A tryptophan, the largest of the amino acids, sits in a loop at our binding site, among hydrophobic side chains from the neighbouring strands and a helix. It belongs to today's target, a restriction endonuclease type IV Mrr domain-containing protein from Nostocales.

Here is the target sequence, which may be a single domain: MMLVGQLRQYGFQAKTEVKFNGGYADIYTNWQGNTIIEIKKYLTRKTIYEAFGQLNLYSRGGDYKLVIAGFNPSDPNEQESSLRIASIVEQDGRVQVLFIDANSSY

And here is our starting minibinder, 72 residues long: MAFARRVNPDNVSPEERPILVAINVVMLEKAKEEGDLSIDFLHAHKRFLRELNDPAAEELIREIEELIEELQ

Folding the sequences together gives this model.
């Protein structure tokens, strides 16, 4: 509810917990066209697999951009495996994986 | 459009900032519902939002600060 009000200030439409095939999407928005976003606390090999499966179920029969988002894992081995899996799922062409990195400097 | 594998405050476009704030709102709500709040998670979350320096994140940052104080 509060989320929708904040996004409208920036010209976006967004809804949370929107029902799709096989469950509820975390965010549905018009940010980059019809976009479904699945959010995990941390992006690991396992959580990326799960989010990809969820998004494939949610998007059946529609034309959506698909986003997987979550914090970058702190374990270097997990980070490497998650980046490798992210590259594979992005071959889908509809899929973008966003590793949110609060601890790295740029 | 803005496809970055690693998203940090330095490579986020102004157009991306509101959606990233929204993602962080949902991320916090999911962690609260699952009973999976940790000090480390909350600090990392706050750091990202403060570095974004977007007015839309101010209310969320205050909520995170309150949660940190409760858990300490």
């Amino acid at each position: 509810m509060m989320l929708v009000g904040q996004l409208r200030q920036y010209g976006f439409q967004a809804k949370t917990e929107v029902k799709f095939n096989g469950g509820y999407a975390d965010i549905y928005t018009n940010w980059q066209g019809n976009t479904i976003i699945e959010i995990k606390k941390y992006l690991t090999r396992k959580t990326i697999y799960e989010a990809f499966g969820q998004l494939n179920l949610y998007s059946r029969g529609g034309d959506y951009k698909l986003v997987i988002a979550g914090f970058n894992p702190s374990d270097p081995n997990e980070q490497e495996s998650s980046l490798r899996i992210a590259s594979i799922v992005e071959q889908d062409g509809r899929v973008q994986v966003l590793f949110i990195d609060a601890n790295s400097s740029y | 459009m803005a496809f970055a594998r690693r998203v940090n405050p330095d490579n986020v476009s102004p157009e991306e900032r509101p959606i990233l704030v929204a993602i962080n709102v949902v991320m916090l709500e999911k962690a609260k519902e699952e009973g999976d709040l940790s000090i480390d998670f909350l600090h990392a979350h706050k750091r990202f939002l403060r570095e974004l320096n977007d007015p839309a994140a101010e209310e969320l940052i205050r909520e995170i600060e309150e949660l940190i104080e409760e858990l300490q």

None of these binders has been made or tested; the structures and binding effects are all computed.

That tryptophan is target W31. The binder's first helix lies against it and runs across target I37 and I39 toward a charged patch. A short binder strand pairs with target F99 and D101, the second helix covers target F71, and the third reaches target Y10. We compare each mutant with the parent sequence, meaning the best design so far. Changes are always in the binder, and I label target residues as such.

## Mutant 1: M1S + R47K

M1 has no stable partner, and R47, in the second helix, only grazes target A102 and N103. The predicted outcome, against the parent sequence, is a wash. S1 hydrogen-bonds to target E90 and K47 rests against target S104 and Y106, but these contacts seem to add little. We keep neither change.

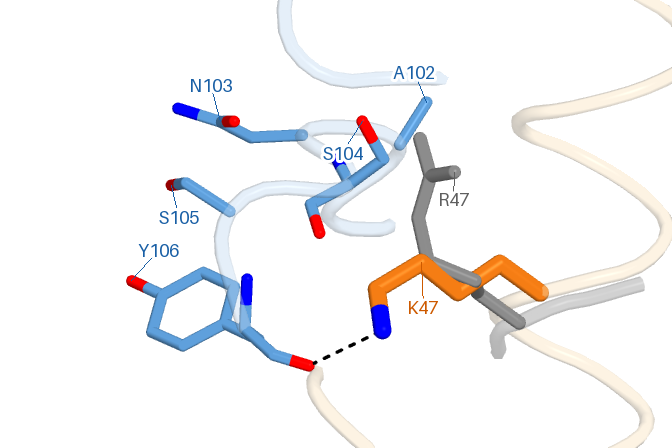
R47K beside target A102 through Y106, with the old side chain gray, the new one orange and target residues blue. The close-ups each come from a single predicted structure, whose polar contacts are dashed; some don't hold up in repeat predictions, and the text doesn't count them.

## Mutant 2: D10I + K30R

D10 is in a loop, with no lasting contact. K30, in the first helix, forms salt bridges with target D26 and E38. With these changes, the binder is expected to grip more loosely than the parent sequence. Arginine keeps the bridges but stops packing against target D26, so lysine may fit better. I10 finds no partner, though it could share the blame.

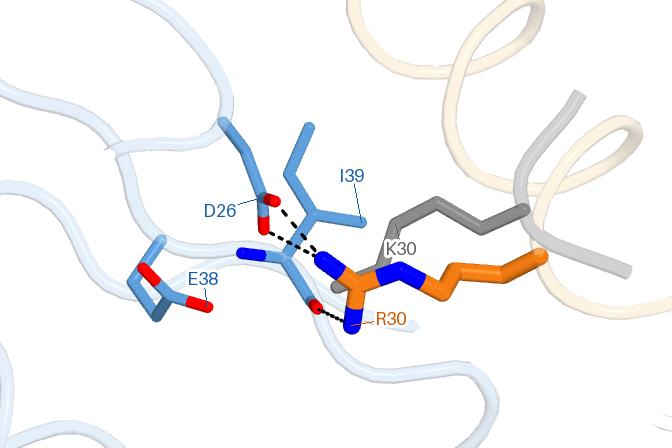
K30R with target D26, E38 and I39.

## Mutant 3: M1T + M27E

We pair the free M1 with M27, a first-helix residue lying on target I39, G70 and F71. So, mutant versus parent sequence: the mutant is predicted to bind far more weakly. T1 stays free, while E27 meets target I39, K41 and F71. The likely cost is burying a carboxylate against hydrophobic side chains.

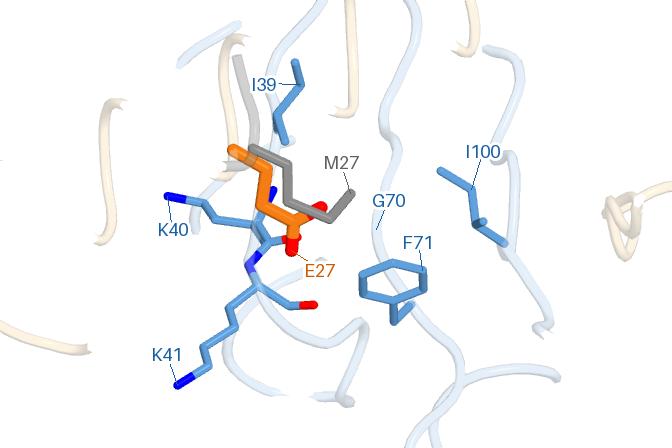
M27E among target I39, K41, G70 and F71.

## Mutant 4: A22L + E33R

In the first helix, A22 touches target L3 and L7, and E33 sits near the like charge of target E17. In this mutant, the modelled interaction is strengthened. L22 packs against target L3 and I27, and R33 forms a salt bridge with target E17. Fuller packing and turning repulsion into attraction could each help. This becomes the parent sequence.

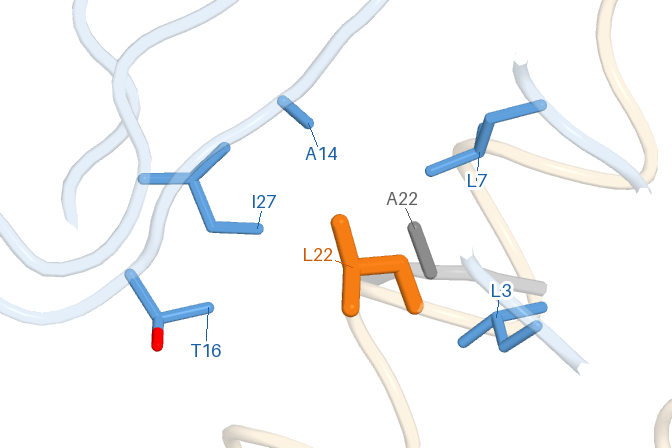
A22L with target L3, L7 and I27.

## Mutant 5: M1G + I23A

M1 is unengaged, while I23, midway along the first helix, rests on target I39 and A69. Were the binder to take these on, we would expect a large loss of binding. G1 only brushes target E90, and A23 hardly reaches target I27 and I39. Alanine probably leaves a hollow in the hydrophobic centre of the interface.

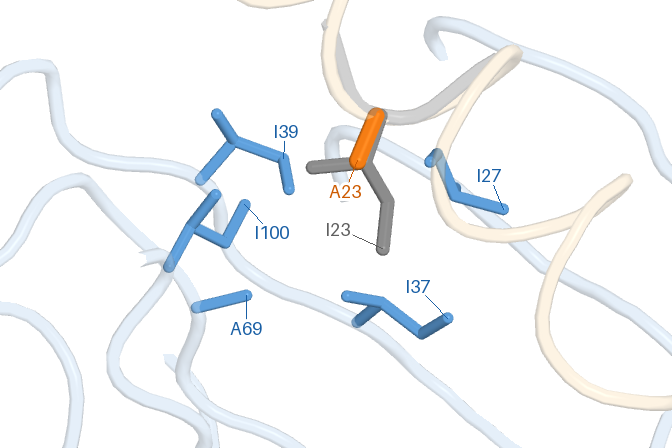
I23A facing target I27, I37, I39 and A69.

## Mutant 6: A44L + R47K

In the second helix, A44 skims target F71 and A102, and R47 now hydrogen-bonds to target A102 and N103. Against the parent sequence, the computed outcome is a gain. L44 settles on target Y42 and F71, and K47 on target A102. Since R47K made no evident difference in mutant 1, leucine covering the aromatic rings is the likelier cause. Both changes go forward.

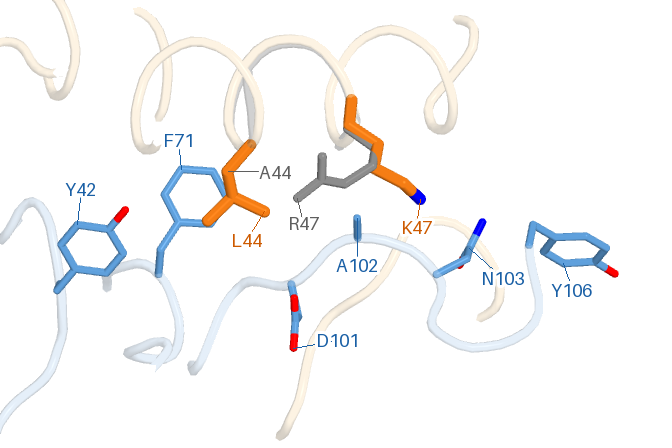
A44L + R47K near target Y42, F71, A102 and N103.

## Mutant 7: R6Y + M27Y

R6, on the strand, forms a salt bridge with target D101, and M27 contacts target I39, K41 and F71. Once both become tyrosine, the predicted grip is looser than the parent sequence's. Y6 trades the bridge for packing on target N72, L83 and F99, and Y27 loses target F71. Either could matter, and a rigid ring may fit poorly where flexible methionine lay.

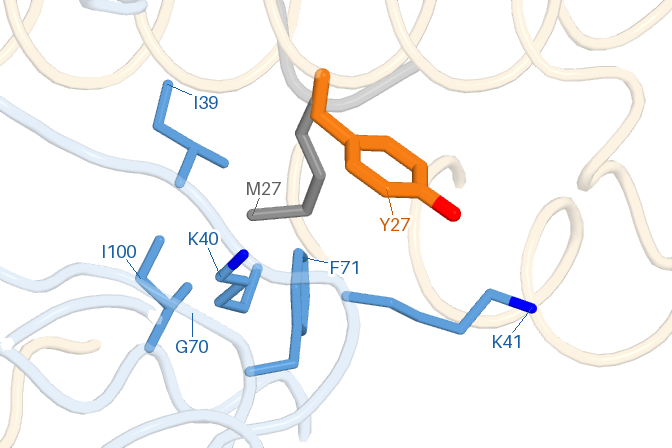
M27Y beside target I39, K41 and F71.

## Mutant 8: A2G + P9K

Both positions are in loops, A2 grazing target E90 and P9 resting on target A102 and N103. Mutant versus parent sequence, then: predicted binding is about the same. G2 remains marginal, K9 only brushes target N103, and D10 loses its hold on that residue. These loop contacts appear dispensable, and the parent sequence stays.

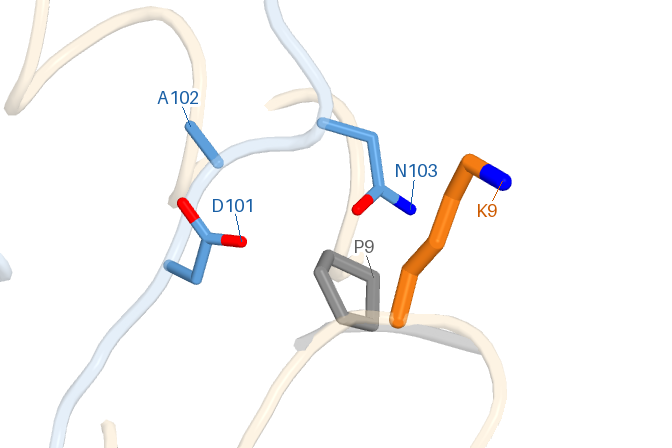
P9K with target D101, A102 and N103.

## Mutant 9: R6Q + F41D

R6 pairs with target D101, and F41, in the second helix, lies against target K41, Y42 and F71. In this mutant, the computed interaction is weakened. The binder shifts, Q6 hydrogen-bonds to target N72, and D41 makes a salt bridge with target K41 and a hydrogen bond to target Y42. These polar contacts apparently cannot replace the original bridge and aromatic packing.

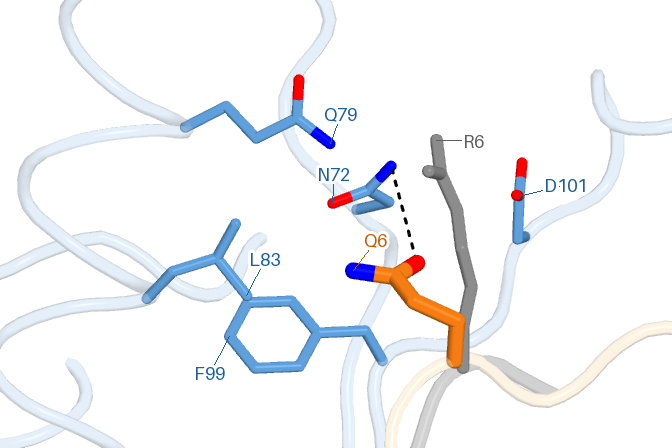
R6Q near target N72, F99 and D101.

## Mutant 10: P9H + P14N

P9 contacts target A102 and N103, while P14, early in the first helix, just reaches target Y10. Were both prolines replaced, we would predict essentially no change in binding. H9 has no stable partner and N14 stays peripheral, which suggests that neither proline is essential. We leave the parent sequence alone.

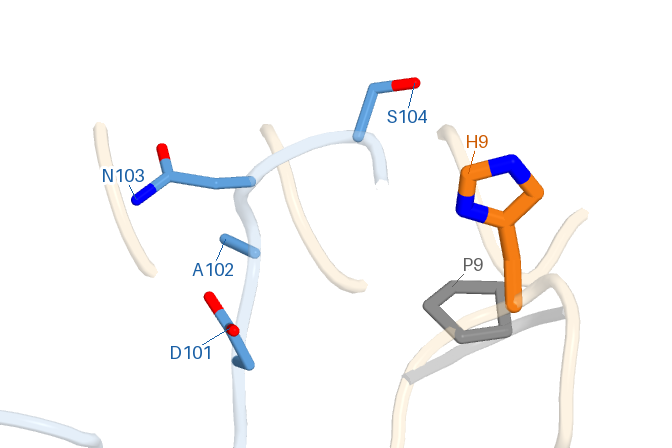
P9H alongside target D101 through S104.

## Mutant 11: D40A + F41L

D40 has no regular target contact, while its neighbour F41 touches target K41, Y42 and F71. The predicted outcome, relative to the parent sequence, is a large loss. Of those partners, L41 retains only target F71, and A40 gains none. Leucine may lack the breadth to span this patch, though we cannot separate its effect from that of D40A.

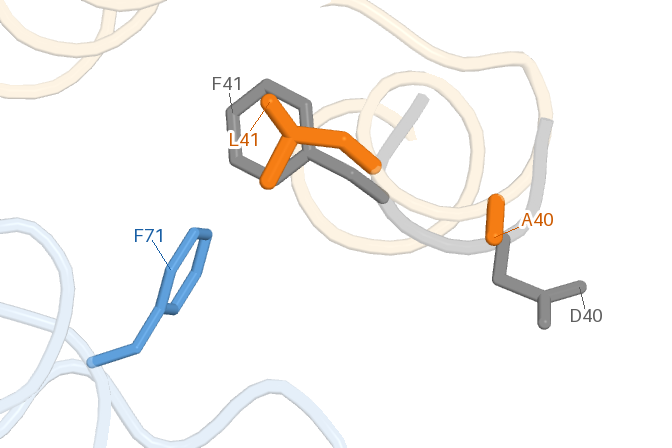
D40A + F41L near target F71, with the old binder laid onto the new pose.

## Mutant 12: R5N + N24W

R5 pairs its backbone with target V97 and F99 and leans on target L98. N24, in the first helix, grazes target F71. After these changes, the binder is expected to hold far more loosely than the parent sequence. W24 gains packing on target F71 and I100, but N5 keeps only the link to target F99. Asparagine may fray the strand, or tryptophan may crowd the interface.

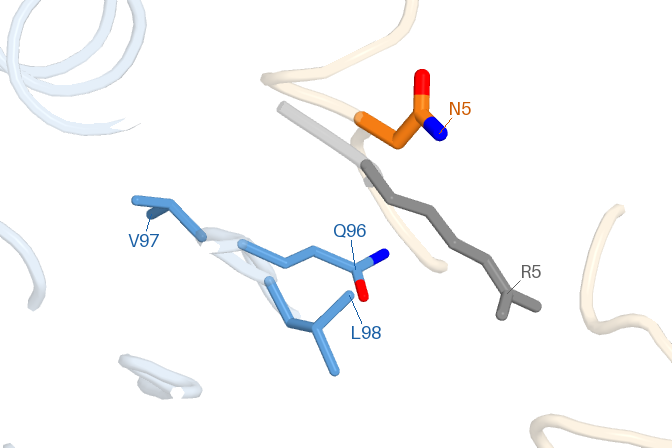
R5N opposite target Q96, V97 and L98.

## Mutant 13: V7M + E51K

V7 makes backbone hydrogen bonds with target F99 and D101, and E51, in the second helix, bonds to the backbone of target N103. Set against the parent sequence, this mutant is predicted to bind more weakly. M7 packs against target L98 and I100 but loses the bond to target D101, and K51 scarcely meets target N103. Either loss could explain it; beta-branched valine generally suits strands.

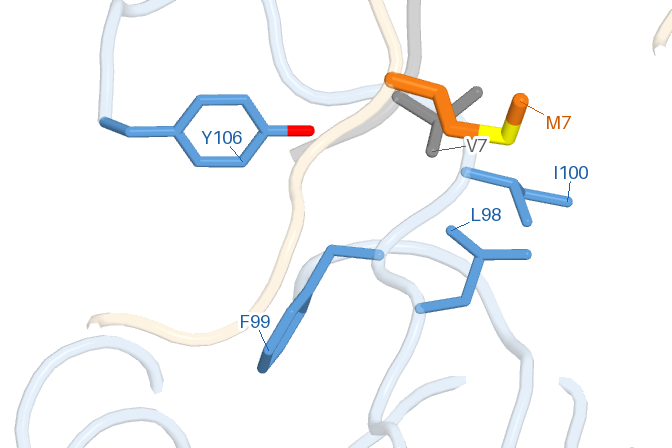
V7M with target L98, F99 and I100.

## Mutant 14: I23M + F41W

I23 sits on target I37, I39 and A69, and F41 on target K41, Y42 and F71. Here the modelled interaction is roughly preserved. M23 reaches target W31, I37 and I39, while W41 covers target K41 and Y42 and hydrogen-bonds to that lysine's backbone. A sizeable hydrophobic residue at 23 and an aromatic one at 41 seem sufficient. The parent sequence stands.

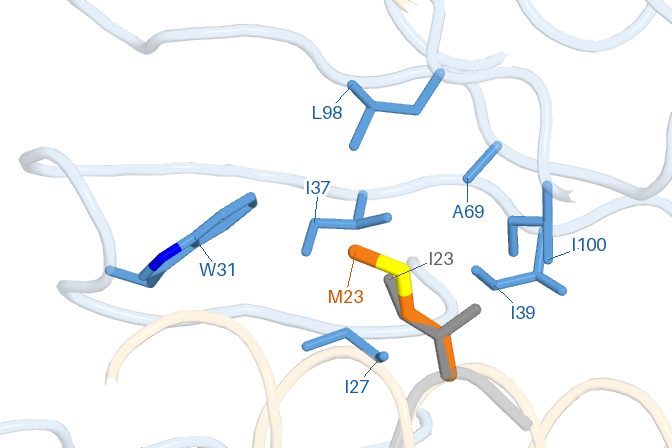
I23M among target W31, I37, I39 and A69.

## Mutant 15: I19S + E51S

I19, in the first helix, nestles against target L7 and W31, and E51 holds target N103. Were both to become serine, the predicted result would be a large loss of binding. S19 touches target F12 and hydrogen-bonds to target W31, but S51 loses contact, the binder shifts, and R5 unpairs from target V97. A small polar side chain probably cannot anchor the helix as isoleucine does, though E51S may contribute.

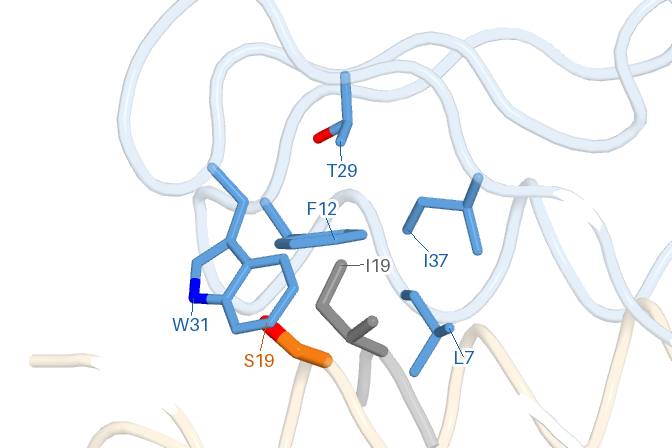
I19S beside target L7, F12 and W31.

## Mutant 16: L20V + A56L

L20, in the first helix, touches target I100, and A56, in the third, touches target M2 and L3. Compared with the parent sequence, the computed outcome is a gain. V20 has no stable contact, but V7 now meets target I100, and L56 spans target L3 and Y10. Leucine's longer reach onto the target helix is a plausible reason, although neither change is tried alone. We carry both forward.

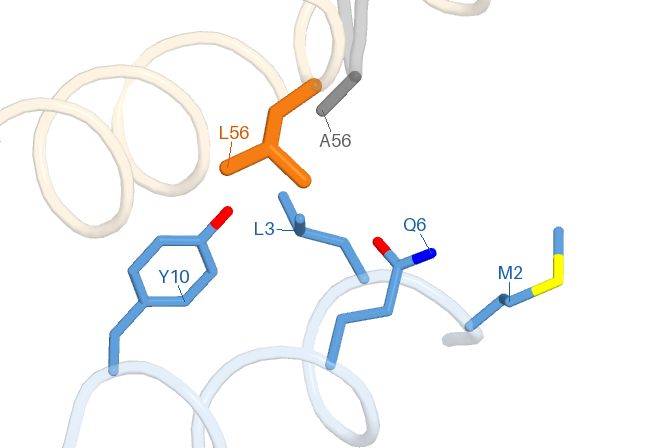
A56L with target M2, L3, Q6 and Y10.

## Mutant 17: E15R + A31F

In the first helix, E15 brushes target W31 and A31 has no settled partner. With both changes made, the expected grip is looser than the parent sequence's. R15 only skims target F12 and W31, while F31 presses on target I39, K40 and K41. Elsewhere, V7 loses target I100, so the added bulk may disturb how the binder sits.

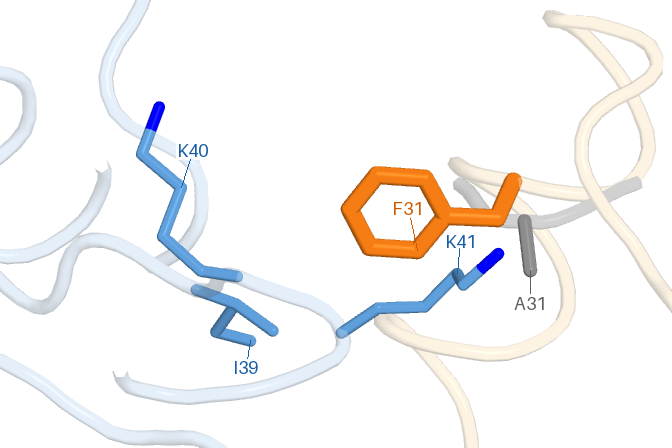
A31F beside target I39, K40 and K41.

## Mutant 18: F3P + A31F

Now the change at A31 comes with one at F3, a loop residue that lightly touches target E90. So, mutant versus parent sequence: the mutant binds more weakly in the prediction. P3 stays marginal, F31 meets the same target residues, and V7 again loses target I100. The repetition points to A31F, whose ring may crowd the region where K30 binds.

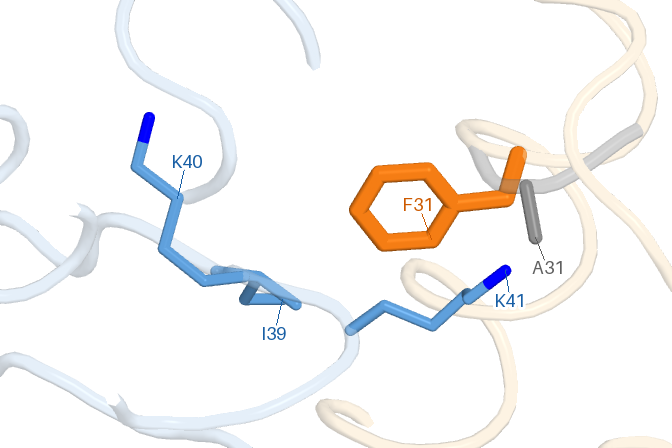
A31F in this mutant, with target I39, K40 and K41.

## Mutant 19: A4G + E15R

A4, just before the strand, rests on target F99 and bonds through its backbone to target E90, while E15 grazes target W31. In this mutant, the predicted interaction is about preserved. G4 keeps only glancing contacts, and R15 hydrogen-bonds to the backbone of target W31. Small effects may cancel, and the apparent tolerance of E15R further implicates A31F in mutant 17. We adopt neither change.

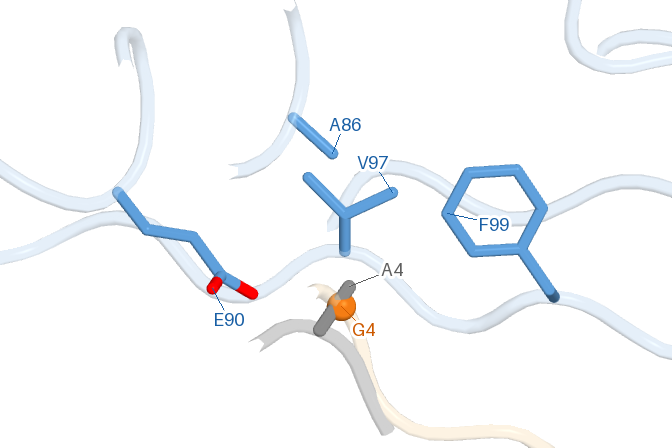
A4G near target A86, E90, V97 and F99.

## The final design

The best design is mutant 16, which carries L20V + A22L + E33R + A44L + R47K + A56L. It is predicted to bind far better than the start, with a confidently modelled interface.

Its sequence is: MAFARRVNPDNVSPEERPIVVLINVVMLEKAKREGDLSIDFLHLHKKFLRELNDPLAEELIREIEELIEELQ

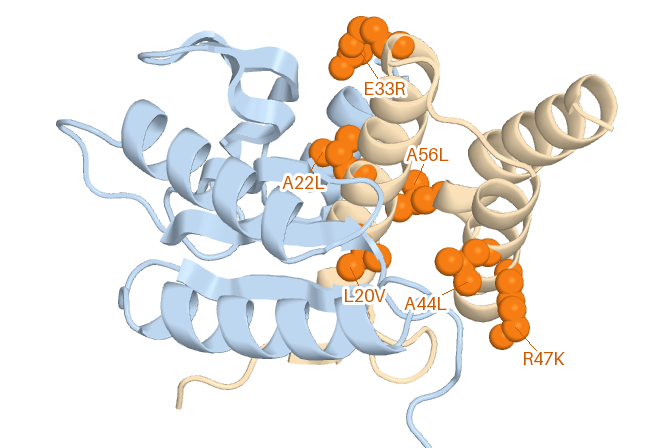
The final complex, with the target pale blue, the binder pale orange and side chains that differ from the start as orange spheres.

So what does this target want? Our changes come in pairs, so each position's role is an inference. The predictions favor a hydrophobic face on the first helix: I19 against target W31, isoleucine or methionine at 23 over target I37 and I39, and M27 reaching target F71. They favor an aromatic residue at 41, against target K41 and Y42. Every predicted gain includes an alanine becoming leucine where it already borders hydrophobic target surface, at 22, 44 or 56.

Around that core, the predictions favor a strand that stays paired through R5 and V7, and complementary charges: R6 for target D101, K30 for target D26 and E38, and R33 for target E17. Positions 2, 9 and 14 look tolerant.

They disfavor small residues at 19 and 23, glutamate or tyrosine at 27, losing the ring at 41, and adding one at 31. On this surface, a new polar contact seems a poor trade for hydrophobic packing that already fits.